Mutations in a minibinder against a Nitrososphaerota protein

The target was the polymerase/histidinol phosphatase N-terminal domain-containing protein from Nitrososphaerota.

Target sequence: MDDLQTELHCHNEFSNFQLGIKETPYDCGITIQEQLEQAYKTGLDAFFITNHNTLDGYKQLLDYKENHEKFKNIKIYPGEEVTTDQGIHVLTYGITETIRSGQSFEEILDMVKSQDAISCAPHPFALK

Starting binder sequence: QRRRPAISDEELKEFIRAFQDAAERHPELARLFAAASRGGRDARLRIRISPEKNRLVAELYRRNEDGDWRPRASAAIYIPPLAR

Computed backbone of the complex, before any changes:
């Protein structure tokens, strides 16, 4: 069986809307098209789109992929990089609804579990 | 180079759980994950799974001034076999 190549942390142009950042040329990363082209050139089998504090970008990626045969074998999954009330980030995978930023680490993990999704983050104990 | 068929949703879910478990047990992997988060759009965390070797390789890439992605760090760990 060939190796499986994935990305579990990536951003596209939709990542800036929730941060309230003025769009500098480099704040939001790449367009949907550029992201899929890079994934194709890299040979990715799958990736989770983990934009800041939003599920936005996921449906746009799916729509673009479905209209371009070149990308048919690349699996795209929903995710979010959620900012806690302490300013650290929690990556979430397989969520169906955006999780609001500014909550405690435990509240965010509870919401991830309630969506039957998966979270991955520096564990609070790793800060010690 | 043979094009792999699309991974199933169940296979990918098992992979994410294995990665989560590994990050809890392996500080070097947790540090790569944290570094990816701190790097924002200029960081990518690429995960390569070799099922026949029961190995996961996490690679942190960062974008340099030329727009090229360069490896900055990696960790390789042993994982349990993926379910079939």
């Amino acid at each position: 069986m060939d190796d499986l190549q994935t990305e579990l942390h990536c951003h596209n142009e939709f990542s800036n809307f929730q941060l309230g950042i003025k769009e500098t040329p480099y704040d939001c990363g790449i367009t949907i098209q550029e992201q899929l082209e890079q994934a194709y050139k890299t040979g990715l089998d799958a990736f989770f789109i983990t934009n800041h504090n939003t599920l936005d970008g996921y449906k746009q990626l799916l729509d673009y992929k479905e209209n371009h045969e070149k990308f048919k074998n690349i699996k795209i999954y929903p995710g979010e990089e959620v900012t806690t009330d302490q300013g650290i980030h929690v990556l979430t995978y397989g969520i169906t609804e955006t999780i609001r930023s500014g909550q405690s680490f435990e509240e965010i993990l509870d919401m991830v579990k309630s969506q039957d999704a998966i979270s991955c983050a520096p564990h609070p104990f790793a800060l010690k | 180079q043979r094009r792999r068929p699309a991974i199933s949703d169940e296979e990918l879910k098992e992979f994410i759980r294995a990665f989560q478990d590994a990050a809890e047990r392996h500080p070097e992997l947790a540090r790569l994950f944290a570094a990816a988060s701190r790097g924002g759009r200029d960081a990518r965390l690429r995960i390569r799974i070799s099922p026949e070797k029961n190995r996961l390789v996490a690679e942190l890439y960062r974008r340099n001034e030329d727009g090229d992605w360069r490896p900055r760090a990696s960790a390789a760990i042993y994982i349990p076999p993926l379910a079939r």

All structures and binding outcomes were computed, and none was measured.

Predicted affinity with arginine in place of binder Ala36, glutamate in place of Arg44 and alanine in place of Arg46 stood far below that of the baseline, the starting binder. No reliable complex emerged. Ala36 had rested on target His9, while both first-strand arginines had touched target Glu7, Arg46 through a salt bridge. Removing positive charge beside that carboxylate may have contributed.

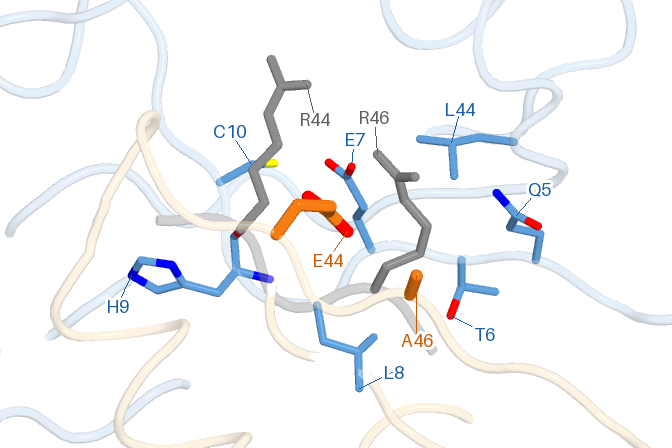
Ala46 and Glu44, overlaid on the earlier pose near target Gln5 to Cys10, with old side chains gray, new ones orange and target residues blue. These views use one predicted model apiece and draw its polar contacts as dashes; the text follows the consensus of the predictions, so the two can differ.

The design with asparagine in place of Arg2 and arginine in place of Leu45 was predicted to bind far more weakly and could not be placed reliably. Arg2 had only grazed target Asp2, but Leu45 had paired its backbone with target Leu8. A charged side chain may have disturbed that pairing.

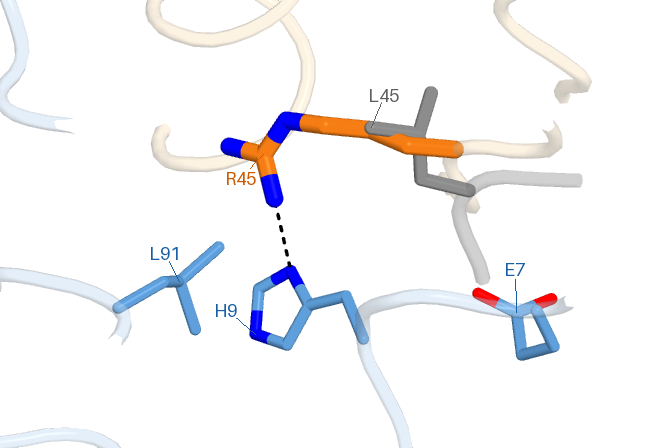
Arginine in place of Leu45, with target Glu7, His9 and Leu91.

With glutamine in place of Glu24 and proline in place of Arg41, the modelled binder seemed stronger and became the baseline. Position 24 made no lasting contact in either form. Loop residue Arg41 had hydrogen-bonded to the target backbone at Tyr26 and Asp27 and formed a salt bridge with the latter; proline instead lay against target His11, Asp27 and Cys28. Binder Leu45 gained backbone pairing with target His9, and Arg63 reached target Ile30. A stiffer loop may have helped seat the adjoining strand.

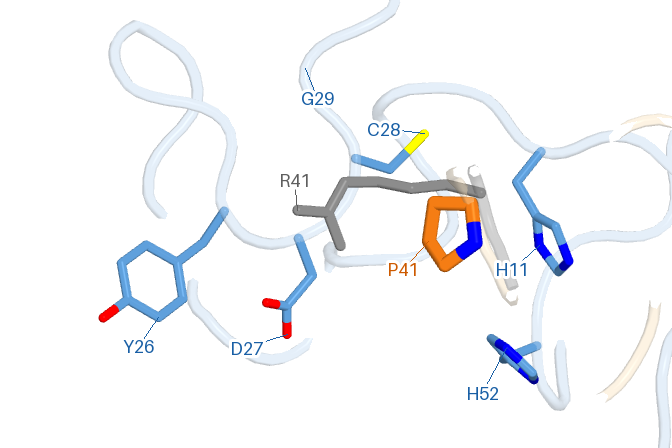
Proline in place of Arg41, with target His11, Tyr26, Asp27 and Cys28.

Computed affinity with proline in place of Leu45 and lysine in place of Arg46 fell far below the baseline, leaving no dependable pose. Lysine kept the charge that had paired with target Glu7. Proline, however, lacks an amide hydrogen and probably interrupted the strand's bonds to target Leu8 and His9.

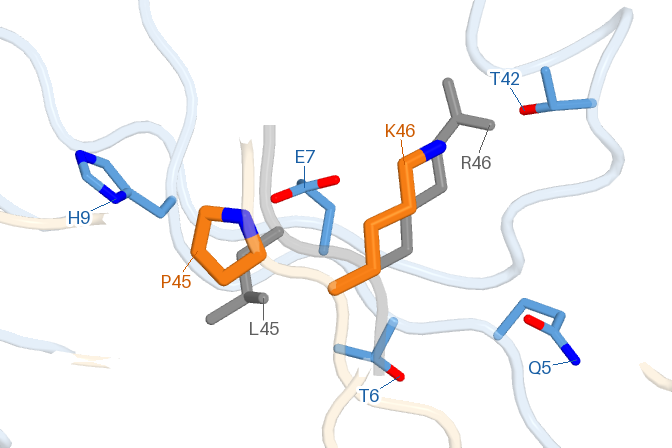
Pro45 and Lys46, with target Thr6, Glu7, His9 and Thr42.

The design with valine in place of Ile47 and valine in place of Ser50 was about equal to the baseline in predicted binding and was not kept. Val47, also β-branched and suited to a strand, preserved the backbone bonds to target Thr6 and the contact with Leu8. Val50 still touched target Asp3, without serine's hydrogen bond.

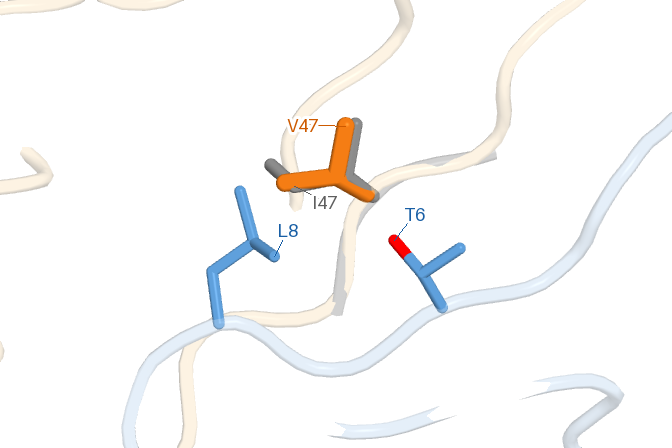
Valine in place of Ile47, with target Thr6 and Leu8.

With alanine in place of Arg17 and lysine in place of Ile47, the modelled binder appeared far weaker and had no credible placement. Arg17 had leaned on target Ile118. Since valine had been tolerated at position 47, a charge beside the hydrophobic target Leu8 was a plausible cause.

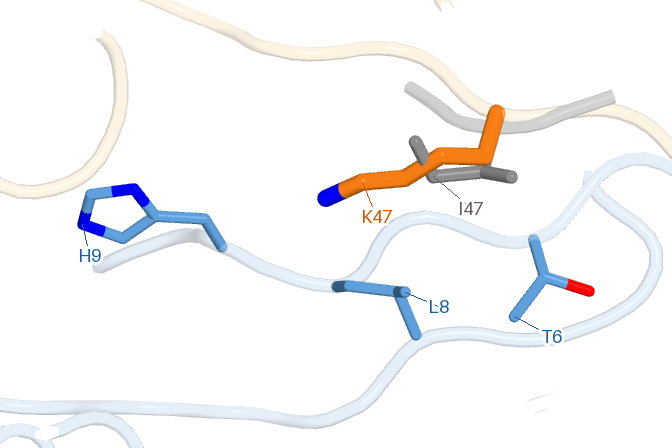
Lysine in place of Ile47, with target Thr6, Leu8 and His9.

Predicted affinity with tryptophan in place of Arg3, phenylalanine in place of Ala34 and arginine in place of Ser50 stood below the baseline. Trp3 merely brushed the target, as arginine had. Phe34 pressed more closely on target Pro122, and Arg50 traded a hydrogen bond to target Asp3 for a salt bridge. Binder Ile47 lost a hydrogen bond to target Thr6, but the contacts did not clearly explain the decline.

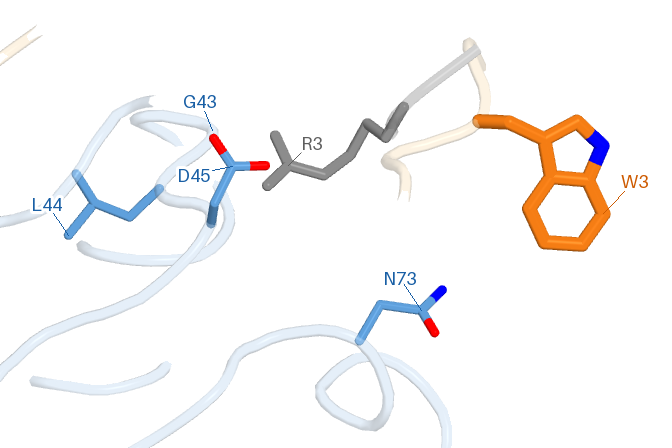
Tryptophan in place of Arg3, with target Leu44, Asp45 and Asn73.

The design with asparagine in place of Arg17 and lysine in place of Glu52 was predicted to bind much like the baseline and was set aside. Asn17 largely withdrew from target Ile118, while Lys52 exchanged a faint contact with target Met1 for a salt bridge to Asp2. Ile47 again lost a bond to target Thr6. These changes were apparently minor or offset one another.

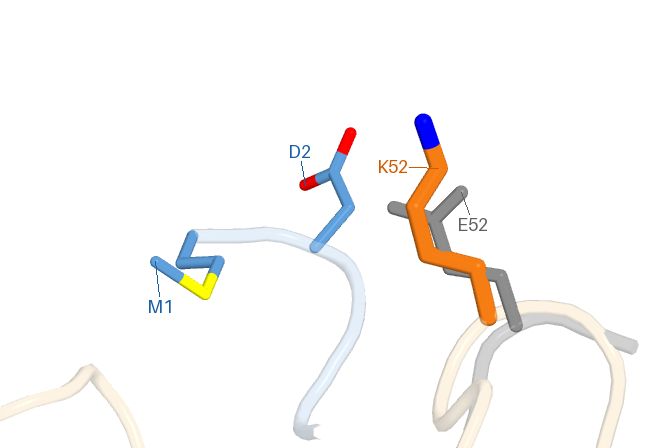
Lysine in place of Glu52, with target Met1 and Asp2.

With glutamine in place of Arg17 and glutamine in place of Arg63, the modelled binder seemed weaker. Gln17 scarcely reached target Ile118, Gln63 left target Ile30, and the same Ile47 bond disappeared, although binder Lys13 gained a salt bridge to target Asp116. As asparagine had been tolerated at 17, position 63 was the likelier cause.

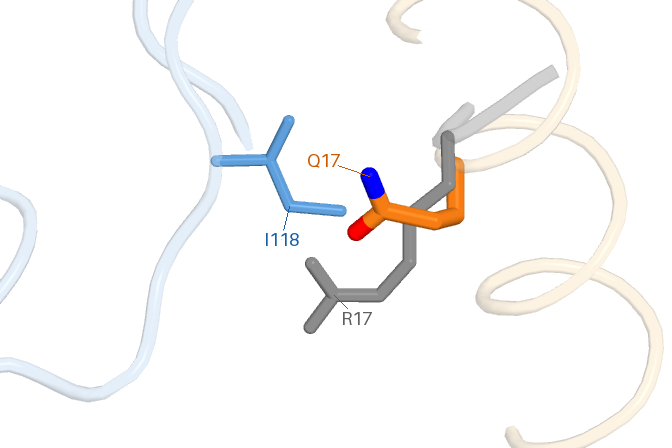
Glutamine in place of Arg17, with target Ile118.

Computed affinity with threonine in place of Asp42 and tyrosine in place of Leu45 lay far below the baseline. Position 42 went from no stable contact to grazing target Tyr26. Tyr45 lay against target Leu8 and kept that backbone pairing but lost the pairing with His9, while binder Arg46 left target Thr42. The ring may have been too bulky for the strand to sit properly.

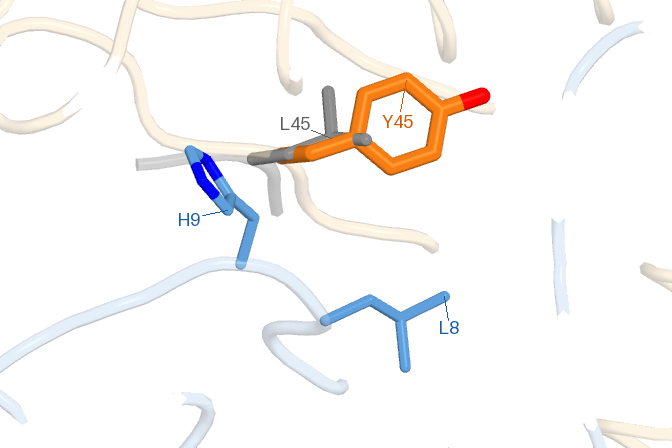
Tyrosine in place of Leu45, with target Leu8 and His9.

The design with methionine in place of Leu12, serine in place of Arg46 and aspartate in place of Ile49 was a far weaker predicted binder, with no trustworthy pose. Leu12 had sat on target Phe48 and Tyr77, Arg46 had bridged to target Glu7, and Ile49 had paired with target Leu4. Aspartate favors strands poorly and would approach the target's acidic N-terminus, though any of these mutations could have mattered.

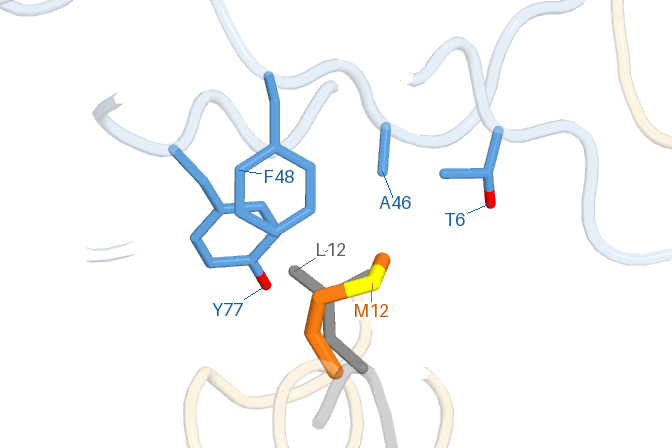
Methionine in place of Leu12, with target Thr6, Phe48 and Tyr77.

With glutamine in place of Phe19, histidine in place of Phe33 and glutamine in place of Arg63, the modelled binder appeared far weaker. Gln19 kept target Leu8 but lost Cys120. His33 gave up phenylalanine's contacts with target Leu91, Cys120, Ala121 and Pro122, making a backbone hydrogen bond to His9 instead. Gln63 again left target Ile30. Polar side chains probably covered this nonpolar surface poorly.

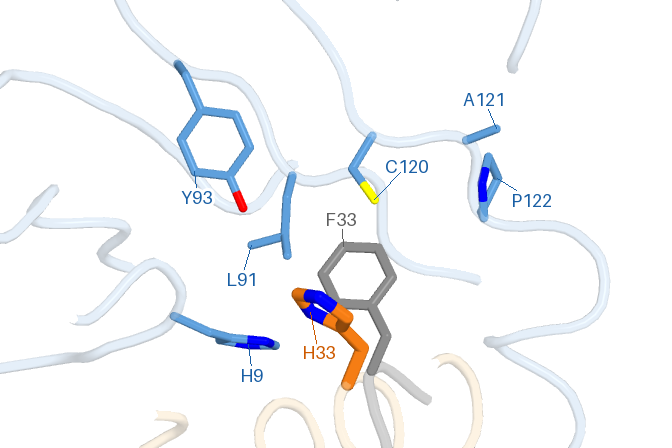
Histidine in place of Phe33, with target His9, Leu91, Cys120 and Pro122.

Predicted affinity with leucine in place of Arg38 and leucine in place of Pro41 stood below the baseline. Neither residue at 38 engaged the target. Leu41 retained proline's contacts with target His11, Asp27 and Cys28, but binder Arg63 left target Ile30. Proline's value may therefore have lain in shaping the loop.

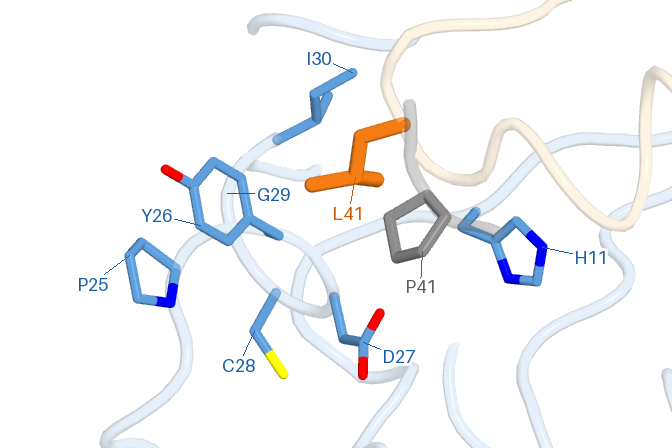
Leucine in place of Pro41, with target His11, Asp27, Cys28 and Ile30.

The design with phenylalanine in place of Arg3 and aspartate in place of Leu45 was predicted to bind far more weakly and gave no convincing complex. Arg3 had hardly touched target Leu44. Suspicion fell mainly on the charge introduced into the strand paired with target Leu8 and His9, since every replacement of Leu45 had accompanied a large loss.

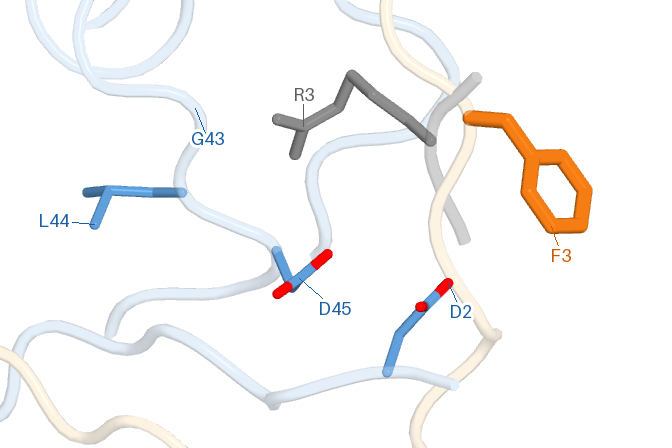
Phenylalanine in place of Arg3, overlaid on the earlier pose near target Asp2, Leu44 and Asp45.

With methionine in place of Arg17 and leucine in place of Ala43, the modelled binder seemed far weaker. Met17 lost target Ile118, and Leu43 lost alanine's backbone hydrogen bond to target His9. Binder Leu45 also ceased pairing with that histidine, and Ser37 lost its bond to target Glu81. The larger residue at 43 may have lifted this end of the strand.

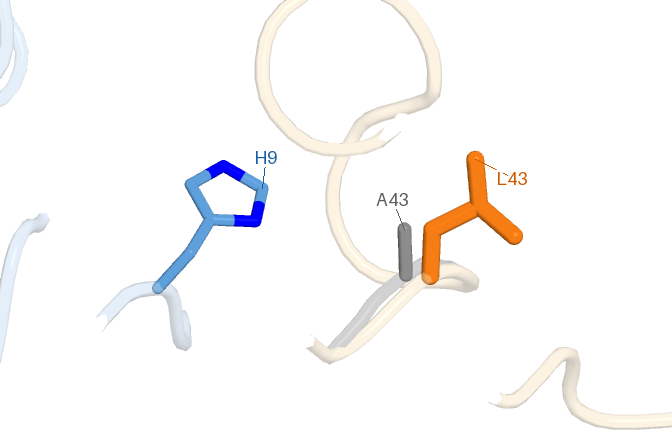
Leucine in place of Ala43, with target His9.

Computed affinity with phenylalanine in place of Ala30, threonine in place of Ala36 and leucine in place of Ser37 was below the baseline. Phe30 reached target Pro122 and His123, and Leu37 traded the hydrogen bond to target Glu81 for contact with His9, Leu91 and Pro122. However, positions 36 and 45 lost backbone bonds to target His9, and Ile47 lost one to target Thr6. Together, the larger side chains on the second helix may have displaced the strand.

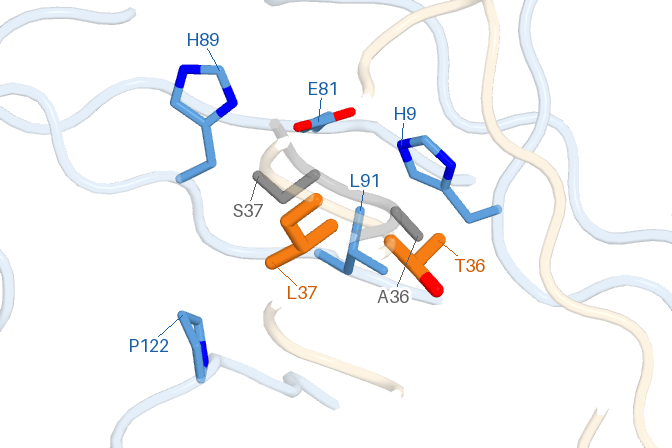
Leu37 and Thr36, with target His9, Glu81, Leu91 and Pro122.

The design with glutamate in place of Ile7, methionine in place of Phe33 and leucine in place of Pro41 was a weaker predicted binder. Position 7 lost target Leu4, Met33 kept target Cys120 and Pro122 but lost Leu91 and Ala121, and Leu41 lost target Asp27. Reduced nonpolar contact and a looser loop were both plausible causes.

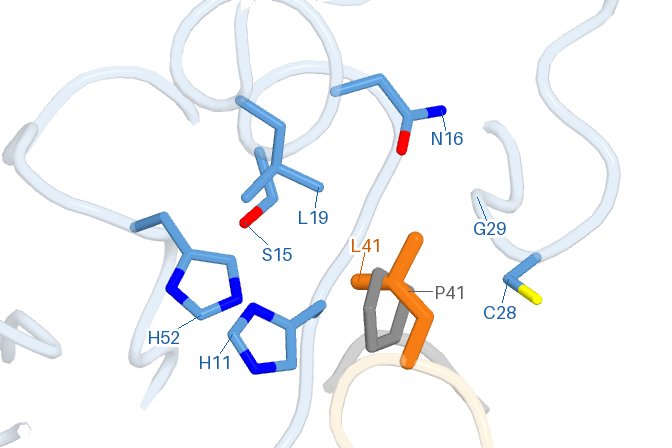
Leucine in place of Pro41, with target His11, Cys28 and Gly29.

With isoleucine in place of Ser37, asparagine in place of Asp42 and leucine in place of Ile49, the modelled binder appeared stronger and became the baseline. Ile37 exchanged the hydrogen bond to target Glu81 for contact with His89, Leu91 and Pro122. Position 42 remained uninvolved, and Leu49 kept the pairing with target Leu4. Added nonpolar burial probably outweighed the lost hydrogen bonds. Unlike the Leu37 design, this one left binder Ala30 and Ala36 small and kept Leu45 paired with target His9.

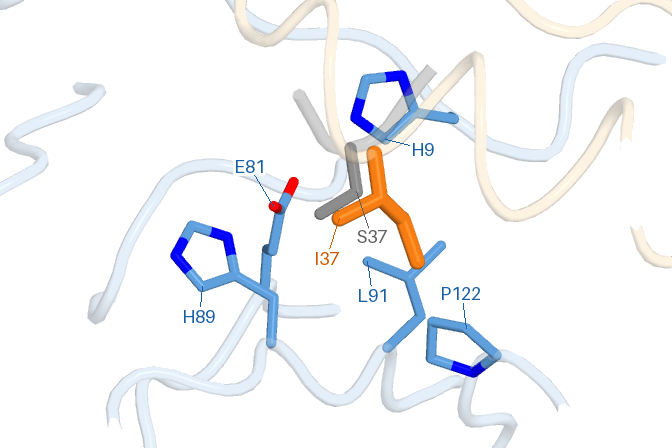
Isoleucine in place of Ser37, with target Glu81, His89, Leu91 and Pro122.

Predicted affinity with valine in place of Gln20 and valine in place of Ala23 stood above the baseline, and both mutations were kept. Val20 lost glutamine's hydrogen bond to the backbone of target Ser119 but stayed on Cys120, which Val23 now also touched. Binder Ile47 regained its bond to target Thr6, while Asp9 lost a salt bridge to target Lys75. The valines, a helical turn apart, probably covered the cysteine more snugly.

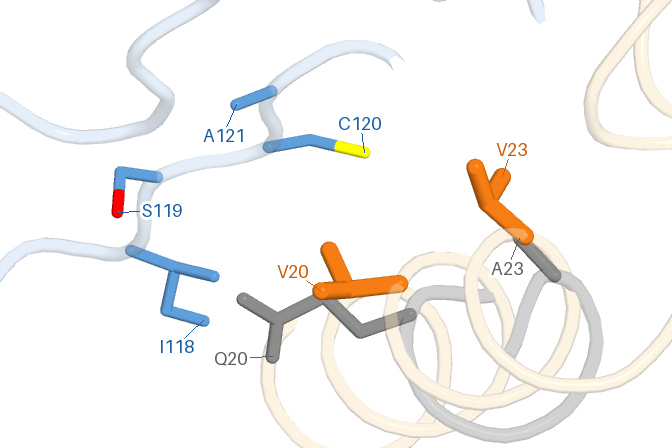
Val20 and Val23, with target Ile118, Ser119, Cys120 and Ala121.

This design was the best overall, with a confidently modelled interface and far stronger predicted binding than the start. It carried Val20, Val23, Gln24, Ile37, Pro41, Asn42 and Leu49.

Final binder sequence: QRRRPAISDEELKEFIRAFVDAVQRHPELARLFAAAIRGGPNARLRIRLSPEKNRLVAELYRRNEDGDWRPRASAAIYIPPLAR

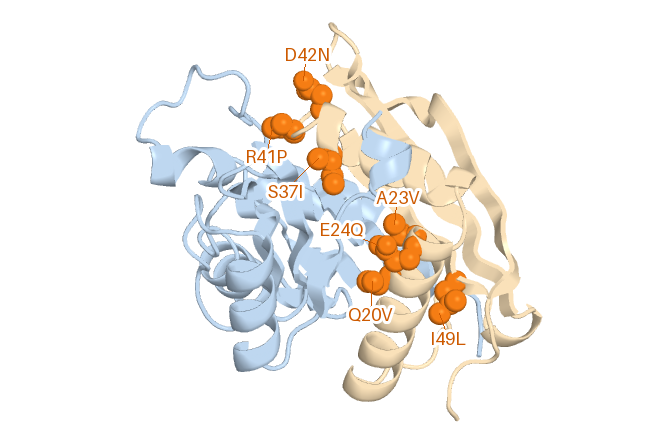
The final complex, with the target pale blue, the binder pale orange and side chains differing from the start as orange spheres.

The predictions favored a binder strand, residues 43 to 49, bonded through its backbone to the target from Leu4 to His9. That strand fared best with a small residue at 43, leucine at 45, aliphatic residues at 47 and 49, and arginines at 44 and 46 beside target Glu7. They also favored nonpolar helix faces: binder Leu12 and Ile16 on target Phe48, Phe19 on target Leu8, Val20 and Val23 on target Cys120, and Phe33 and Ile37 on target Leu91 and Pro122. Alanine suited binder position 36 beside target His9, proline suited 41, and arginine suited 63 beside target Ile30.

Designs were predicted to bind more weakly when they put charge at 45, 47 or 49, proline or tyrosine at 45, bulk at 36 or 43, or polar residues at 19 and 33, and new salt bridges to the target's N-terminus brought no net gain. Because every design combined mutations, each single-position preference remained an inference.